# Designing a nanobody against a PIN domain protein

The target is a PIN domain-containing protein from Alphaproteobacteria.

Target sequence: MRLLLDTHILLWATLATARLSRGERACLDAATEGVTVSAVALWELRLKWSTLHASGERKGPASPQVVAAAVEDIGWPMLPLLPRHAIAPLDPPLDHRDPFDELLLVQAQVEGCRLLTRDARLLGDPLAIGG

Starting nanobody, numbered sequentially along the chain: QVQLVESGGGLVQAGGSLRLSCAASGFTSSILFMHWYRQAPGKEREWVAAIDDTGTITHYADSVKGRFTISRDNAKNTVYLQMNSLKPEDTAVYYCNVVVEEEPGDFTNYWGQGTQVTVSA

In silico complex, binder last:
Amino acid sequence: MRLLLDTHILLWATLATARLSRGERACLDAATEGVTVSAVALWELRLKWSTLHASGERKGPASPQVVAAAVEDIGWPMLPLLPRHAIAPLDPPLDHRDPFDELLLVQAQVEGCRLLTRDARLLGDPLAIGG
Amino acid sequence: QVQLVESGGGLVQAGGSLRLSCAASGFTSSILFMHWYRQAPGKEREWVAAIDDTGTITHYADSVKGRFTISRDNAKNTVYLQMNSLKPEDTAVYYCNVVVEEEPGDFTNYWGQGTQVTVSA
């Protein structure tokens, strides 16, 4: 099984592994064809990092540089955003329209991966896998 | 009231060492991450080092790998940055950053006031 990580799973797997469930750790261990990290997840982190609460404090949990460095230390390959990811339709379509969720699912579809997530709204998709 | 207090900055010659501390207090939620960032004059704030809540998972920016070591003392709620083999390029204000997750997917960052590190040639 080849895995693509959603942004939250990526955050936990790189920076706070105690926050992963036993099932999620088992999925990562069972990824015999590899674990891939999307550049789209880094872009999502960048947007959250640049967004501020009303107090002036950042809304995002970490700069994308932190996560990118952690991915390199672990040795997981980075999947770039390619034109075929940007234009391919998602089949089946997603009920809600979060552009990051949709794009990660399209990348999984195009690249032949399963998307590891804990988001209940995504777990109805045949490519999504939970822990 | 949440407070982050950095200390340990100063003036040092190239090749020297400094140890920064950041004491965190007033947090009601569990601290998720503790990081060090730095900001040189006229530049954007950049990440330096990260440590997880257990103190066992650490990551470093390429520019400091092998020279800097992050550690934490959970009993004191304090994070440290041991900076060895300092270079003039390390001159910056160093900031402690603490992240908590208030609700699932809802993160809050806290920053200290910063401590100046100046490395002379």

All structures and binding effects described here come from computation, not from laboratory measurement.

## Alanine in place of Leu32, leucine in place of Gly105

With the starting nanobody as the reference, what happens when a CDR1 side chain shrinks and one in CDR3 grows?

Prediction: Binding is essentially unchanged, and the reference stays. Binder Leu32 rests against target Trp12 and Arg19, whereas alanine reaches only Trp12. Leu105 settles against target His8, which glycine only grazes. Gain and loss may offset each other.

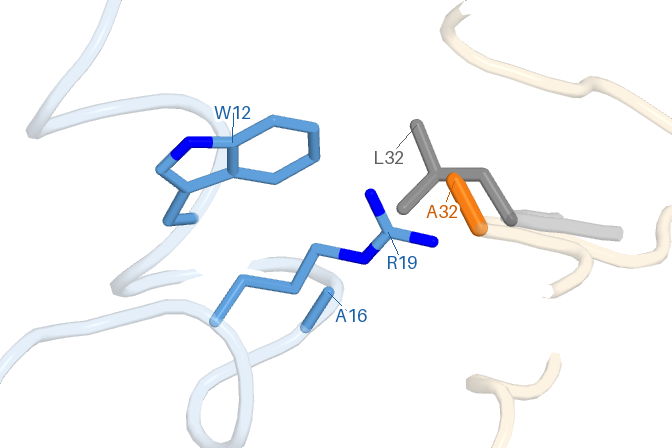
Alanine in place of Leu32 near target Trp12, Ala16 and Arg19, with the old side chain gray, the new one orange and target residues blue. The close-ups each come from a single predicted structure, whose polar contacts are dashed; a bond that most other predictions lack is treated as absent in the text.

## Serine in place of Ile57, isoleucine in place of Phe107, leucine in place of Asn109

How does a small polar residue in CDR2 fare alongside two aliphatic ones in CDR3?

Prediction: The calculation disfavors this variant, so it is dropped. Binder Ser57 gives up isoleucine's contact with target Thr17. Binder Phe107 lies against target Leu11, Trp12 and Pro61, but isoleucine keeps only Pro61. Leu109 still meets target Trp49, yet its hydrocarbon side chain cannot replace asparagine's hydrogen bonds to the backbone of target Arg58 and Gly60. Any of these losses could matter.

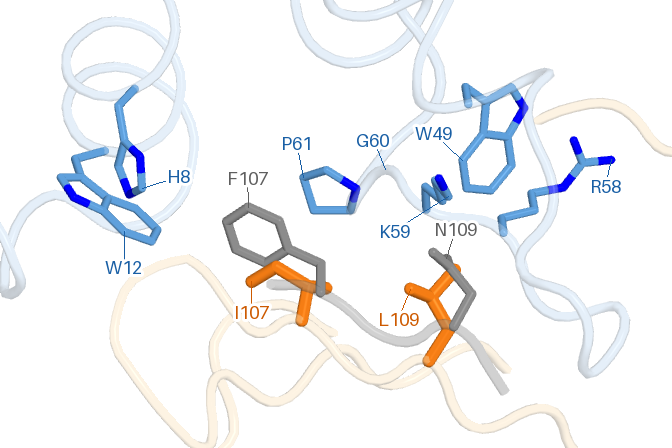
Leucine in place of Asn109 and isoleucine in place of Phe107, with target Trp12, Trp49 and Arg58 through Pro61.

## Serine in place of Phe33, glycine in place of Ala50, asparagine in place of Phe107

What follows from a smaller residue in each CDR?

Prediction: The predicted effect is negative, and the reference stands. Binder Phe33 covers target Leu11, Leu15 and Pro61, while serine only brushes Leu15. Gly50 loses a faint touch on target Val66. Asn107 retains a backbone hydrogen bond to target His53 but leaves Leu11 and Trp12. New CDR2 hydrogen bonds to target Thr17 apparently cannot repay the lost nonpolar packing.

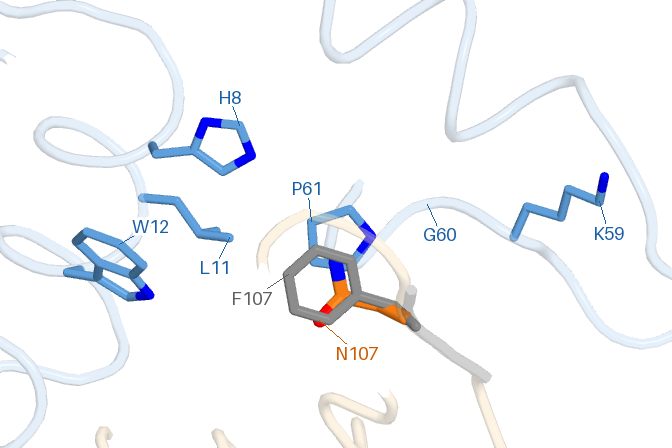
Asparagine in place of Phe107, with target Leu11, Trp12 and Pro61.

## Phenylalanine in place of Asp52, serine in place of Gly105

How does the target receive an aromatic ring in CDR2 and a hydroxyl in CDR3?

Prediction: The swaps are predicted to diminish binding and are not kept. Binder Phe52 presses on target Leu15, which aspartate hardly reaches, and Ser105 remains marginal at target His8. Binder Phe107 loses target Leu11, but the contacts offer no clear explanation.

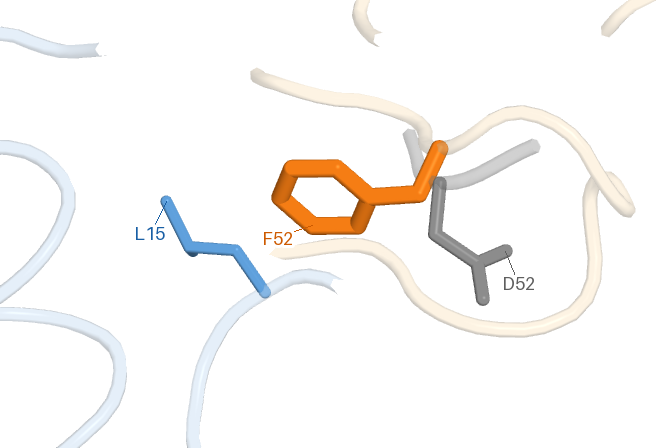
Phenylalanine in place of Asp52, beside target Leu15.

## Tyrosine in place of Asp52, asparagine in place of Asp106, valine in place of Thr108

What if CDR2 and CDR3 each shed a negative charge, and CDR3 also loses a hydroxyl?

Prediction: This variant is strongly disfavored by the calculation and is set aside. Binder Tyr52 gains contact with target Leu15 and Val66, while positions 106 and 108 only skim target His53. Binder Asn109 stops packing against target Arg58, which hardly explains so large a drop. Both variants with a ring at 52 fare poorly, hinting that bulk is unwelcome there.

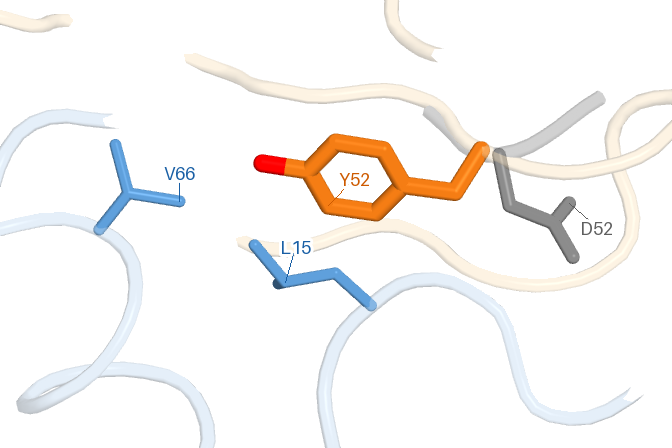
Tyrosine in place of Asp52, beside target Leu15 and Val66.

## Glycine in place of Ala50, leucine in place of Tyr110

What comes of trimming a CDR2 residue and a CDR3 residue at the fringe of the interface?

Prediction: The predicted effect is negative, leaving the reference unchanged. Binder Gly50 no longer reaches target Val66, and Leu110 grazes target Glu57 just as tyrosine does. Elsewhere, binder Phe107, Asn109 and Trp111 lose packing against target Leu11, Arg58 and Trp49, respectively. The original residues may help position their neighbors.

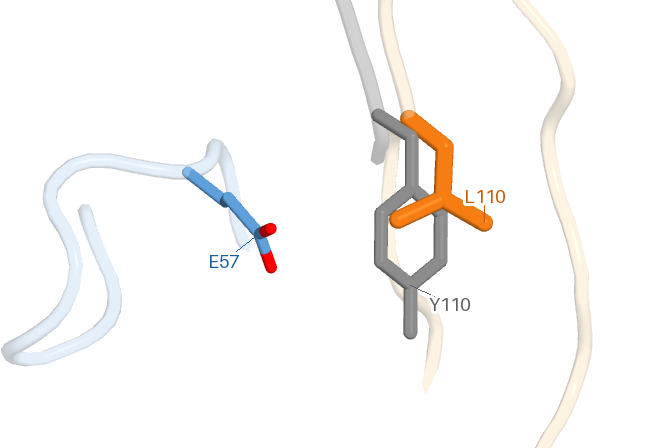
Leucine in place of Tyr110, near target Glu57.

## Isoleucine in place of Phe33, lysine in place of Glu101, tryptophan in place of Asn109

What does a branched CDR1 residue do together with a reversed charge and a large ring in CDR3?

Prediction: Computed binding falls sharply, and the variant is discarded. No reliable binding arrangement emerges, so only the old contacts offer clues. Binder Glu101 forms a salt bridge with target Arg19, which lysine would be expected to repel. The nonpolar contacts of binder Phe33 and the hydrogen bonds of Asn109 are also at stake.

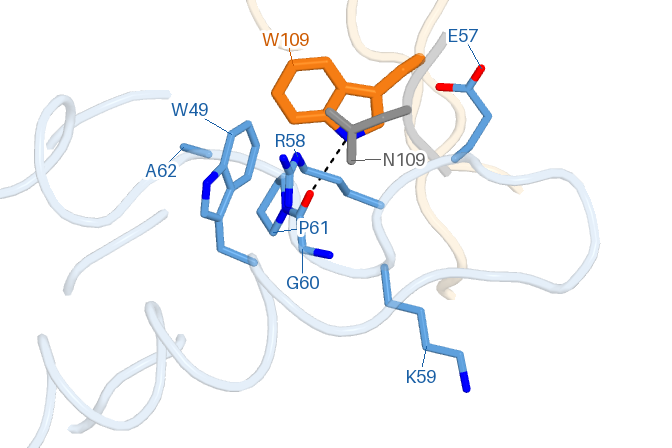
Tryptophan in place of Asn109, with target Trp49 and Glu57 through Ala62.

## Tyrosine in place of Leu32, methionine in place of His59, isoleucine in place of Glu101

How does the nanobody respond to a ring in CDR1 and nonpolar residues in CDR2 and CDR3?

Prediction: The calculation strongly disfavors the combination, which is not retained. Its placement on the target is again uncertain. In the reference, binder His59 hydrogen-bonds to target Asp73 and the backbone of Thr14. Methionine is ill suited to that role, isoleucine cannot form a salt bridge with target Arg19, and tyrosine might crowd target Trp12.

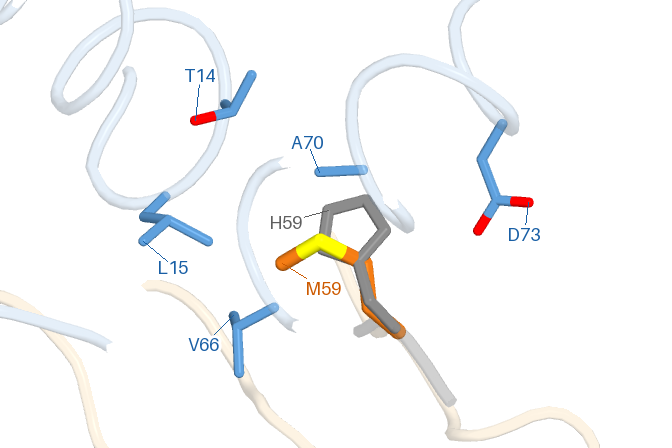
Methionine in place of His59, with target Thr14, Ala70 and Asp73.

## Tyrosine in place of Ile31, leucine in place of Ile57

What results from an aromatic residue in CDR1 and a shifted branch point in CDR2?

Prediction: The pair is predicted to boost binding and becomes the reference. Binder Ile31 has no lasting target contact, whereas tyrosine lies against target Ala18 and Arg19. Leu57 touches target Thr17 more lightly than isoleucine does, but binder Asp52 and Asp53 gain hydrogen bonds to Thr17, and Asp53 also bonds to the backbone of target Leu15. The ring's reach and the better-seated CDR2 may both contribute.

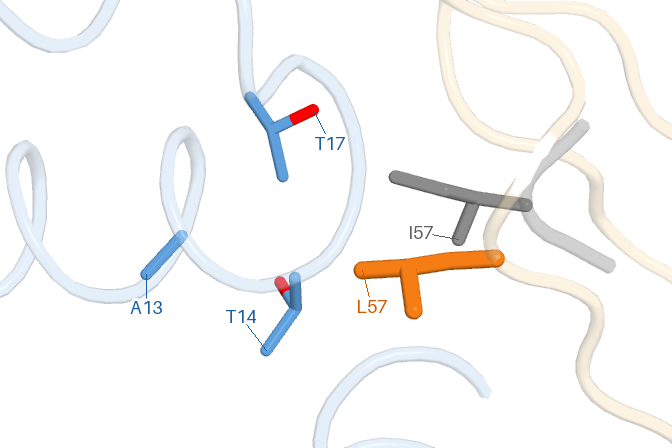
Leucine in place of Ile57, near target Ala13, Thr14 and Thr17.

## Proline in place of Glu101, tyrosine in place of Asp106

What happens when two acidic CDR3 residues become neutral?

Prediction: The predicted effect is negative, so neither swap carries forward. Binder Pro101 still touches target Arg19 but forfeits the salt bridge, and Tyr106 loses aspartate's faint contact with target His53. Binder Phe107 and Asn109 lose hydrogen bonds to target His53 and Arg58, suggesting that the loop shifts, perhaps because proline restricts its backbone.

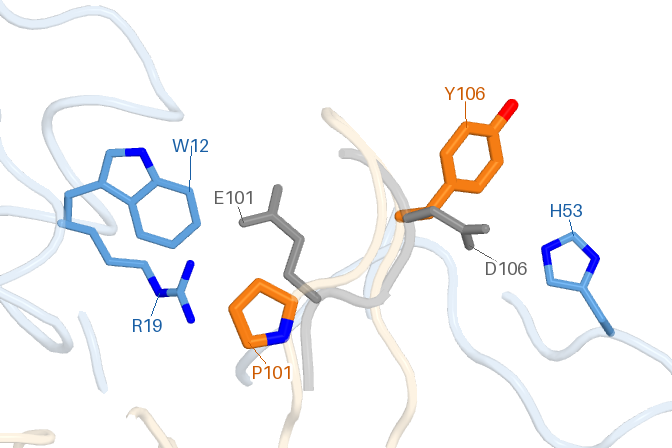
Proline in place of Glu101 and tyrosine in place of Asp106, with target Trp12, Arg19 and His53.

## Tyrosine in place of Phe33, serine in place of Thr54, valine in place of Asp106

How do an added CDR1 hydroxyl, a removed CDR2 methyl and a nonpolar CDR3 residue combine?

Prediction: The variant is disfavored by the calculation, and the reference holds. Binder Tyr33 adds target Leu15 to phenylalanine's contacts, Ser54 loses a light touch on target Ala18, and Val106 remains peripheral to target His53. Binder Tyr31 leaves Ala18, and Asp53 loses its backbone bond to Leu15. This loosening may outweigh the gain.

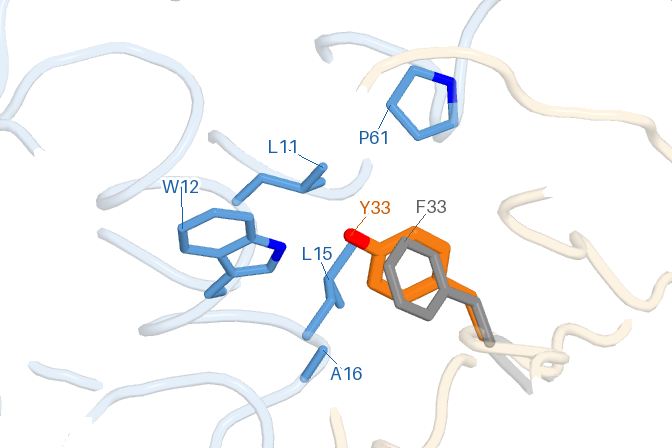
Tyrosine in place of Phe33, with target Leu11, Leu15, Ala16 and Pro61.

## Aspartate in place of Gly105, glutamine in place of Asn109

What do a new carboxylate and a longer amide do in CDR3?

Prediction: The calculation favors this variant, making it the new reference. Binder Asp105 hydrogen-bonds to target His8, which glycine scarcely meets. Gln109 trades asparagine's bonding pattern for hydrogen bonds to the backbone of target Trp49, Arg58 and Lys59. Binder Phe107 leaves target Leu11 but gains a backbone bond to Gly60. Better polar pairing is a plausible cause, though neither swap is tested alone.

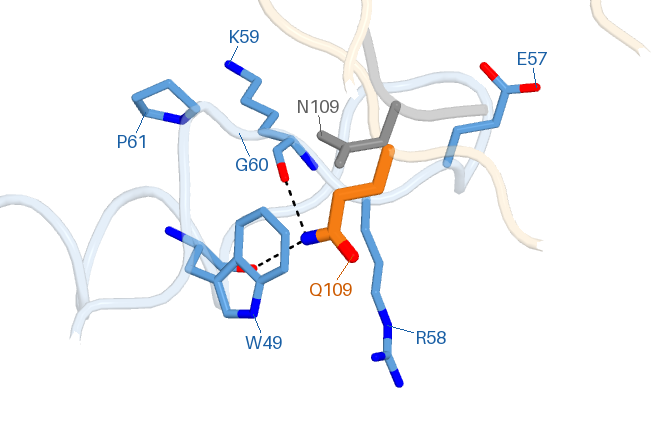
Glutamine in place of Asn109, with target Trp49 and Glu57 through Pro61.

## Glycine in place of Asp105, leucine in place of Phe107

What if CDR3 regains its glycine and exchanges a ring for a branched chain?

Prediction: Binding is predicted to diminish greatly, so the reference stays. Binder Gly105 loses the hydrogen bond to target His8. Leu107 keeps target Gly60 and Pro61 but loses its backbone bond to His53. Binder Phe33 and Val99 also part from target Pro61 and Trp49, respectively, suggesting that the disturbance spreads.

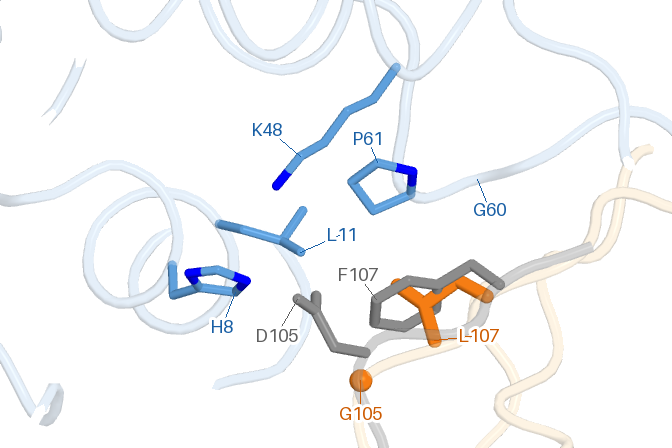
Leucine in place of Phe107 and glycine in place of Asp105, with target His8, Lys48, Gly60 and Pro61.

## Serine in place of Tyr31, alanine in place of Phe33, histidine in place of Leu57

How do two small CDR1 residues fare with a polar ring in CDR2?

Prediction: The predicted effect is negative, and the swaps are left behind. Binder Ser31 cannot reach target Arg19, and His57 gives up packing against target Thr14. Ala33 gains a backbone bond to target Leu15 but abandons Leu11, Ala16 and Pro61. Binder Asp53 also loses its hold on target Leu15 and Ala18. The smaller side chains probably leave this surface poorly covered.

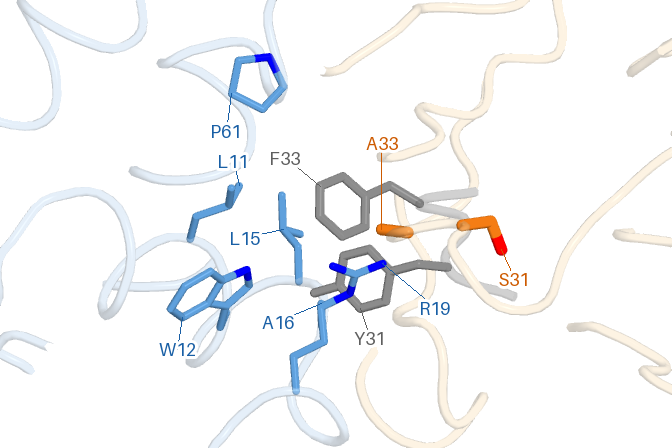
Alanine in place of Phe33 and serine in place of Tyr31, with target Leu11, Leu15, Ala16, Arg19 and Pro61.

## Tyrosine in place of Phe33, leucine in place of Val99, valine in place of Asp106

What do the tyrosine in CDR1 and valine in CDR3 do on this reference, joined by a longer CDR3 side chain?

Prediction: The variant is predicted to boost binding and becomes the reference. Binder Tyr33 trades target Leu11 for Leu15, and its hydroxyl can supply the new hydrogen bond to target Arg19. Leu99 keeps valine's contacts with target Trp49 and Pro61. Val106 now nestles against target His53 and Glu57, where aspartate might be repelled, and binder Asp105 gains a salt bridge with target Lys48. Tyr33 and Val106 also appear in a disfavored variant, so their value seems to depend on the surrounding residues.

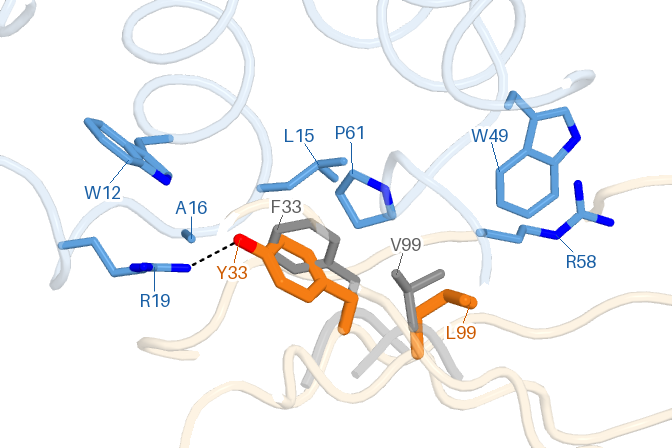
Tyrosine in place of Phe33 and leucine in place of Val99, with target Leu15, Arg19, Trp49 and Pro61.

## What the predictions favor

This last reference is the best design overall, with a confidently modelled interface and much better predicted binding than the start. It carries Tyr31, Tyr33, Leu57, Leu99, Asp105, Val106 and Gln109.

Final sequence: QVQLVESGGGLVQAGGSLRLSCAASGFTSSYLYMHWYRQAPGKEREWVAAIDDTGTLTHYADSVKGRFTISRDNAKNTVYLQMNSLKPEDTAVYYCNVLVEEEPDVFTQYWGQGTQVTVSA

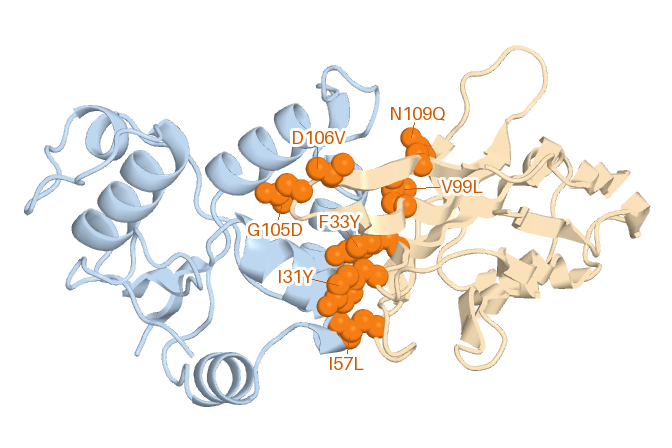
The final complex, with the target pale blue, the binder pale orange and side chains that differ from the start as orange spheres.

Every variant combines swaps, so single-position preferences are inferences. Around target Leu15 through Arg19, the predictions favor aromatic rings at binder 31 and 33, a glutamate at 101 to pair with Arg19, and hydrogen-bonding aspartates at 52 and 53. Binder Leu57 covers target Thr14 and Thr17.

Along target Trp49 through Pro61, they favor aliphatic residues at binder 99 and 106, phenylalanine at 107 and a hydrogen-bonding amide at 109. Aspartate at binder 105 complements target His8 and Lys48. Binder Trp47 rests on target Gln65, Val66 and Ala69, while binder His59 and Lys65 engage target Asp73.

The calculations argue against shrinking the rings at binder 33 and 107, removing the charge at 101, placing aromatic bulk at 52, and replacing the polar groups at 59 or 109 with hydrophobic ones.